The target is LpqH, a lipoprotein of Mycobacterium tuberculosis. The binder is an antibody Fv made of heavy (HC) and light (LC) variable domains, with residues numbered sequentially along each chain shown. All structures and binding effects are computed, not measured.

Target: MDSGPKVVIDGKDQNVTGSVVCTTAAGNVNIAIGGAATGIAAVLTDGNPPEVKSVGLGNVNGVTLGYTSGTGQGNASATKDGSHYKITGTATGVDMANPMSPVNKSFEIEVTCSTKLAAALEHHHHHH

Starting design: VH: QVQLVQSGAEVRKPGASVTVSCKTSGYTFTHYDLVWVRQAPGQGLEWMGVIFLEFNITYFAQKFKGRVTLTRDTSTSTVFMELSSLRSDDTAIYYCARTVWYIGEDGAASYLDFWGQGTLVTVSS VL: DIVMTQSPLSLPVTPGEAASISCRSSQSLLLSDGNSALDWYLQKPGQSPQLLIYLASNRFTGVPHRFSGSGSGTEFTLKISRVEAEDVGVYYCMQSLGDPTFGQGTKVEIK

The site spans two stretches of strand and loop on the target, T64 to Q73 and T92 to N104. In the starting design, CDR-H2 covers a largely nonpolar patch around target L65, V94, M96 and P99, and its HC E54 hydrogen-bonds to target T68. HC H31, in CDR-H1, meets the target loop at G70 and T71. CDR-H3 lies along target M100 to V103 and also reaches Q73, while HC W47, HC Y59 and LC P100 gather around target M100.

## Trial 1: HC T58M + HC Y59H

This pair of CDR-H2 changes gives a variant predicted to bind more readily than the starting design.

HC H59 lies against target P99 and M100 just as the tyrosine does, so a smaller aromatic ring can evidently serve here. Neither threonine nor methionine at HC 58 touches the target consistently. The contacts do not explain the gain, and neither change can be credited alone. Both are carried forward as the running best.

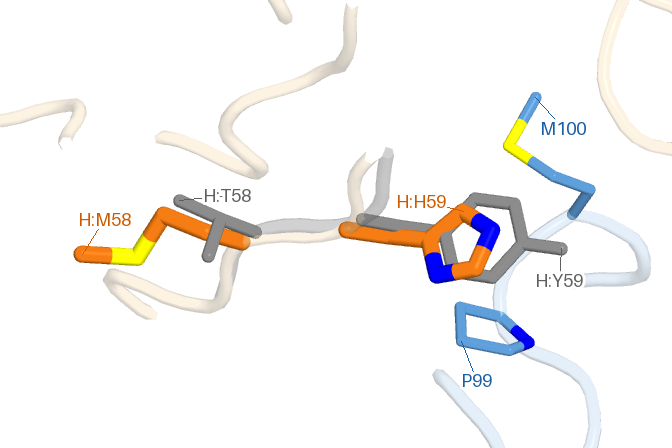
HC Y59H and HC T58M are shown with target P99 and M100, with old side chains gray, new ones orange and target residues blue, as in every close-up. Here and below, any dashes link polar atoms that lie close in one sampled model; the description keeps to bonds found in a majority of the models.

## Trial 2: HC H59Y + HC A108S + LC P100H

With these changes, computed target engagement improves relative to the running best.

The restored HC Y59 still rests on target P99 and M100, and in CDR-L3 histidine takes over the proline's contact with target M100. In CDR-H3, HC A108 only packs against target S101 and P102, whereas serine keeps the S101 contact and hydrogen-bonds to the P102 backbone. A small hydroxyl suits an exposed backbone carbonyl, although this trial cannot separate the contributions. The running best now differs from the start by HC T58M + HC A108S + LC P100H.

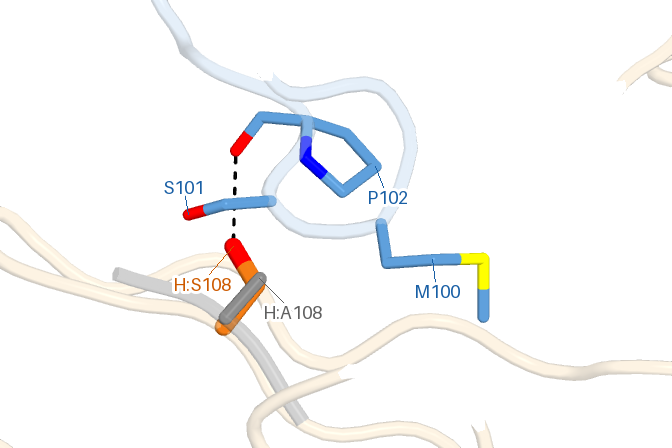
HC A108S is shown with target M100, S101 and P102.

## Trial 3: HC Y59R

According to the model, HC Y59R probably lowers affinity sharply.

The tyrosine offers a flat face to target P99 and M100, but with arginine no reliable bound arrangement emerges. A flexible, charged side chain is presumably a poor substitute for a ring beside these nonpolar residues. HC Y59 stays.

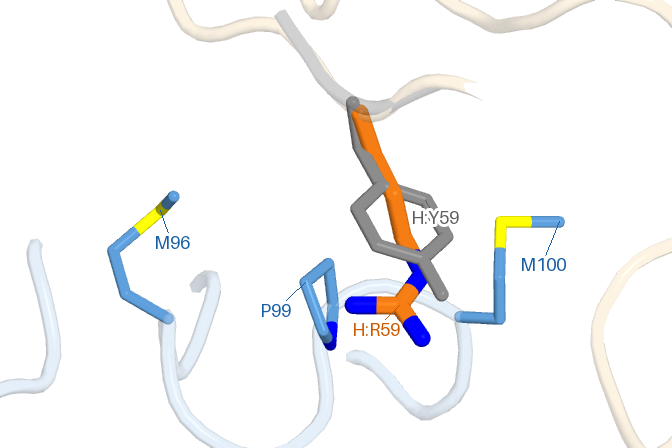
HC Y59R is shown near target M96, P99 and M100, with the variant laid onto the earlier design's pose.

## Trial 4: HC H31Y + HC G107Y

Adding these two tyrosines is expected to make binding much weaker.

HC H31 hydrogen-bonds to the backbone of target G70. Tyrosine bonds to the S69 backbone instead, touching T68 as well as G70 and T71. In CDR-H3, HC G107 grazes target S101, and its replacement merely grazes P102. Elsewhere HC V50 gains contact with target M100, but HC I57 leaves target T64, and HC S108 loses both its S101 packing and its P102 hydrogen bond. The added bulk may unsettle the neighboring loops, though either change could be responsible. Neither is kept.

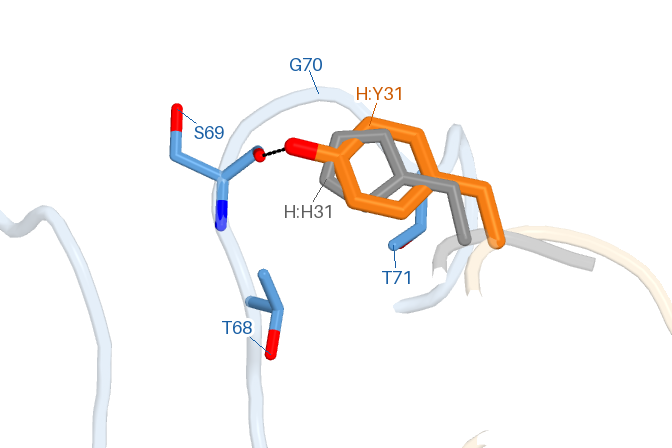
HC H31Y is shown with target T68, S69, G70 and T71.

## Trial 5: HC I57A

The HC I57A variant has far lower predicted affinity than the running best.

In CDR-H2, the isoleucine spans target T64, V94 and M96, while alanine reaches only M96. The loss spreads: HC F52 leaves target V94, and HC F55 leaves target L65 and G66. New packing of HC S108 on target P102 does not appear to compensate. The branched side chain probably both covers the nonpolar patch and helps seat the two phenylalanines, and it is retained.

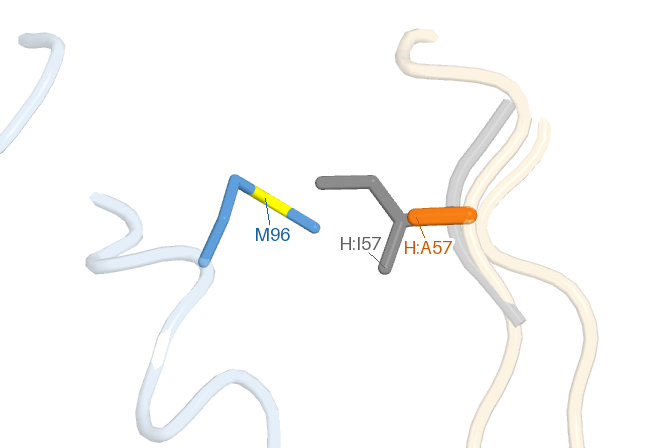
HC I57A is shown with target M96, with the old binder laid onto the new pose.

## Trial 6: HC S108G

The HC S108G variant is modelled as associating much less readily than the running best.

Serine packs against target S101 and bonds to the P102 backbone, whereas glycine keeps no lasting contact. Removing the side chain removes both interactions and may also loosen CDR-H3. The serine stays.

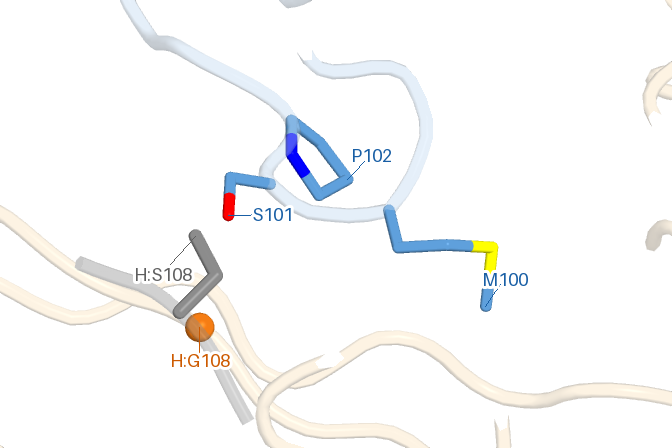
HC S108G is shown with target M100, S101 and P102.

## Trial 7: HC F55M + HC Y59L + LC G98R

This combination greatly reduces predicted engagement of the target.

In the running best, HC F55 covers target T64, L65, G66 and V94, HC Y59 covers P99 and M100, and LC G98 just brushes M100. The variant cannot be placed with confidence, so its contacts are unknown. Losing two rings could spoil the fit, as could a large charged residue near target M100. The effects cannot be separated, and all three changes are dropped.

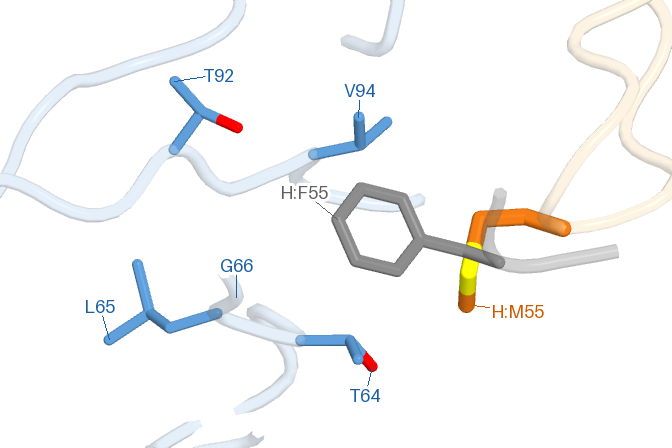
HC F55M is shown with target T64, L65, G66, T92 and V94.

## Trial 8: HC H31T

The model suggests that HC H31T lowers affinity substantially.

Threonine touches target T68 and T71 but gives up the histidine's packing and backbone hydrogen bond at G70. Because glycine has no side chain, its backbone is accessible to a polar group of the right reach. Threonine may be too short, and the longer tyrosine of trial 4 also misses this bond. HC H31 remains.

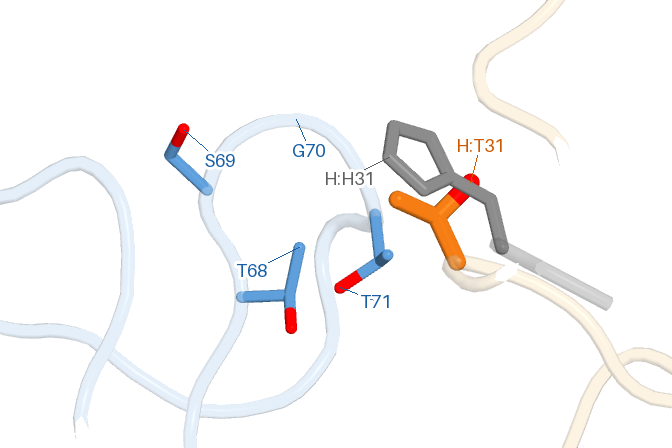
HC H31T is shown with target T68, S69, G70 and T71.

## Trial 9: HC E54Y + LC G98L

Together, these changes are expected to weaken binding greatly.

HC Y54 preserves the glutamate's hydrogen bond to target T68 and adds packing there. LC L98 loses the glycine's faint contact with target M100. Meanwhile HC S108 trades its S101 packing and P102 hydrogen bond for simple packing on P102. A local gain can thus accompany a loss elsewhere in the interface, though which change causes it is unresolved. Neither is carried forward.

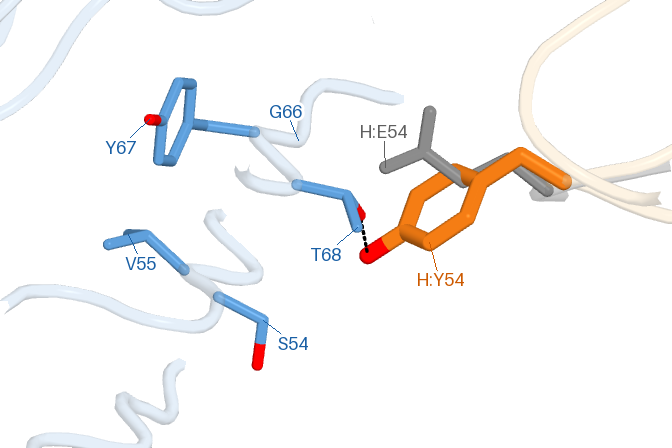
HC E54Y is shown with target S54, V55, G66, Y67 and T68.

## Trial 10: HC S108A

For HC S108A, computed affinity is much lower than that of the running best.

Alanine packs against target S101 and P102 but has no hydroxyl to bond to the P102 backbone, and the binder shifts on the target. This isolated reversal suggests that serine contributes to the gain in trial 2. Together with trial 6, it implies that small size alone is insufficient, so HC S108 is kept.

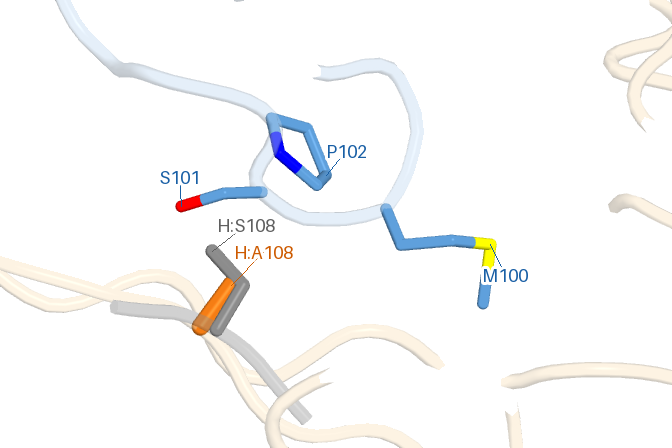
HC S108A is shown with target M100, S101 and P102.

## Trial 11: HC F52I + HC S108G

This variant is predicted to associate far less readily than the running best.

HC F52 normally lies against target V94 and P99, and HC S108 against S101 and P102, but the variant has no dependable pose. Since HC S108G is already costly alone, the result says little about isoleucine at HC 52. Both changes are discarded.

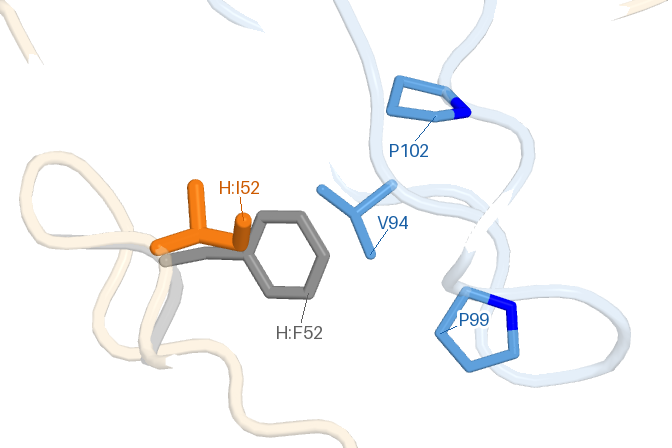
HC F52I is shown near target V94, P99 and P102, with the variant laid onto the earlier design's pose.

## Trial 12: HC Y59W + HC S108L + LC G98M

With these three changes, modelled engagement falls steeply.

Each enlarges a residue facing the target's P99 to P102 loop, and no convincing complex results. Crowding is a plausible cause, and leucine also lacks the hydroxyl of HC S108. No single change can be blamed, and the running best stands.

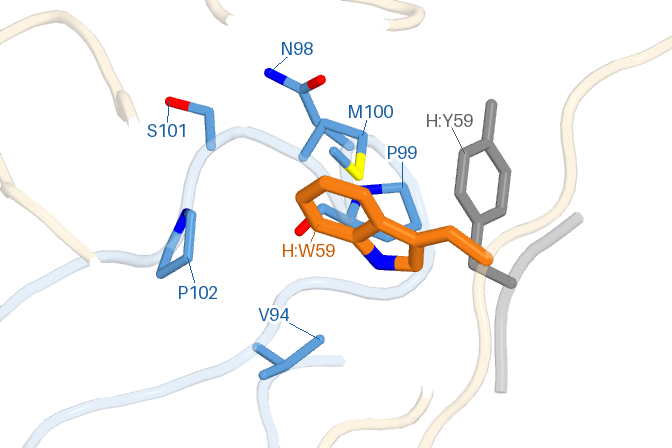
HC Y59W is shown near target V94 and N98 to P102, with the variant laid onto the earlier design's pose.

## Trial 13: HC E54Q

In the model, HC E54Q probably boosts affinity.

Glutamine hydrogen-bonds to target T68 just as glutamate does, so the contacts alone do not explain the gain. The amide has nearly the same shape without the charge, and may be cheaper to strip of water beside an uncharged threonine. HC E54Q joins the running best.

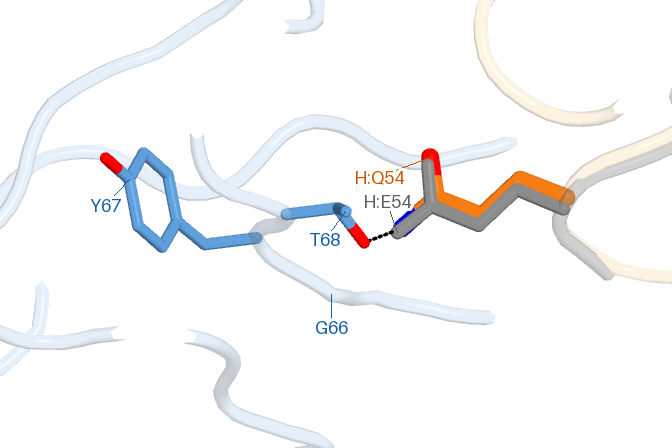
HC E54Q is shown with target G66, Y67 and T68.

## Trial 14: HC G107D

Adding HC G107D should leave predicted binding about the same.

Aspartate loses the glycine's light touch on target S101 and makes no lasting contact of its own. The hydrogen bond from HC S108 to the target P102 backbone also disappears. That bond therefore seems not to be the whole of the serine's value, or else its loss is offset in a way the contacts do not show. With no clear gain, HC G107 is retained.

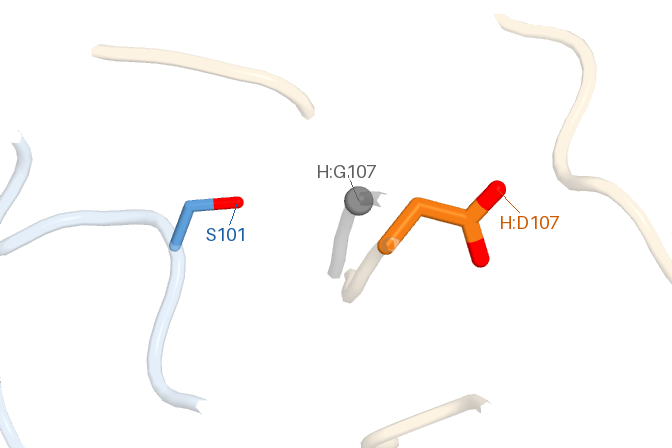
HC G107D is shown with target S101.

## Trial 15: HC F52M + HC F55G + LC S96Y

This variant's predicted affinity is far below that of the running best.

The binder adopts a different pose. HC M52 sits on target A32 and T38 instead of V94 and P99, while HC G55 only skims target N30 and V43, away from the phenylalanine's patch. LC Y96 loses the serine's marginal contact with target M100. Removing both rings plausibly releases CDR-H2 from its site, although the LC change may contribute. None is kept.

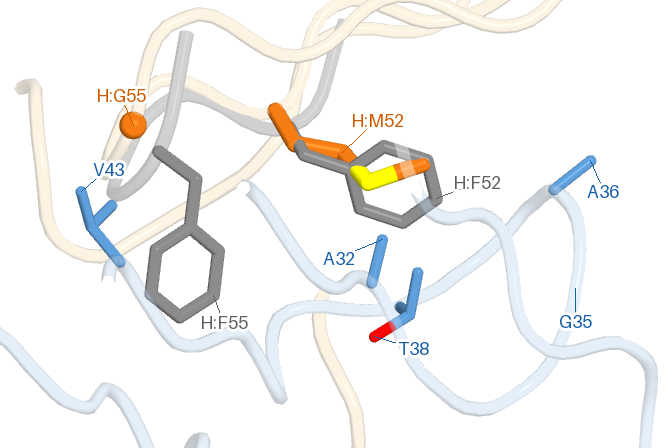
HC F52M and HC F55G are shown with target A32, G35, A36, T38 and V43, with the old binder laid onto the new pose.

## What the target asks of a binder

The best design overall comes from trial 13 and carries HC E54Q + HC T58M + HC A108S + LC P100H. It is predicted to bind far better than the starting design, with a confidently modelled interface.

Final design: VH: QVQLVQSGAEVRKPGASVTVSCKTSGYTFTHYDLVWVRQAPGQGLEWMGVIFLQFNIMYFAQKFKGRVTLTRDTSTSTVFMELSSLRSDDTAIYYCARTVWYIGEDGSASYLDFWGQGTLVTVSS VL: DIVMTQSPLSLPVTPGEAASISCRSSQSLLLSDGNSALDWYLQKPGQSPQLLIYLASNRFTGVPHRFSGSGSGTEFTLKISRVEAEDVGVYYCMQSLGDHTFGQGTKVEIK

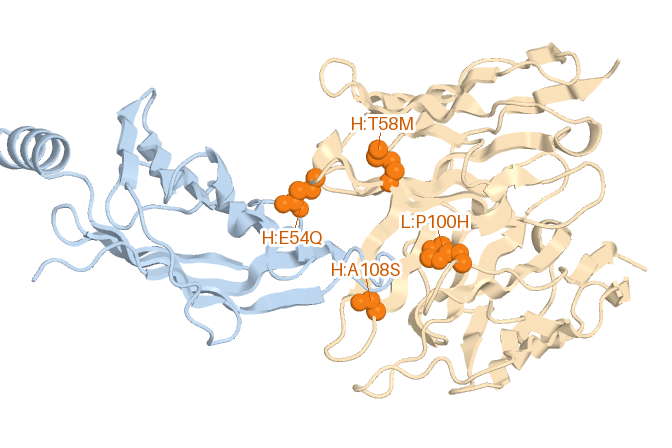
The whole final complex is shown with the target pale blue, the binder pale orange and side chains that differ from the start as orange spheres.

The predictions favor substantial nonpolar side chains over the target patch around V94: a branched HC I57, supported by HC F52 and HC F55, although the phenylalanines are changed only in combinations. Against target P99 and M100 they favor a ring at HC 59, either tyrosine or histidine. HC W47, HC W101 and HC I103 also pack along target M100 to N104 but go untested, and the separate worth of HC M58 and LC H100 is unknown.

At the polar positions, the predictions favor histidine at HC 31 for the target G70 backbone, neutral glutamine at HC 54 for target T68, and serine at HC 108 for target S101 and P102. They argue against arginine at HC 59 and against shortening HC 31, HC 57 or HC 108. They also counsel caution with added bulk near target M100 to P102, as at LC 98 or HC 107, although that evidence comes only from combined changes.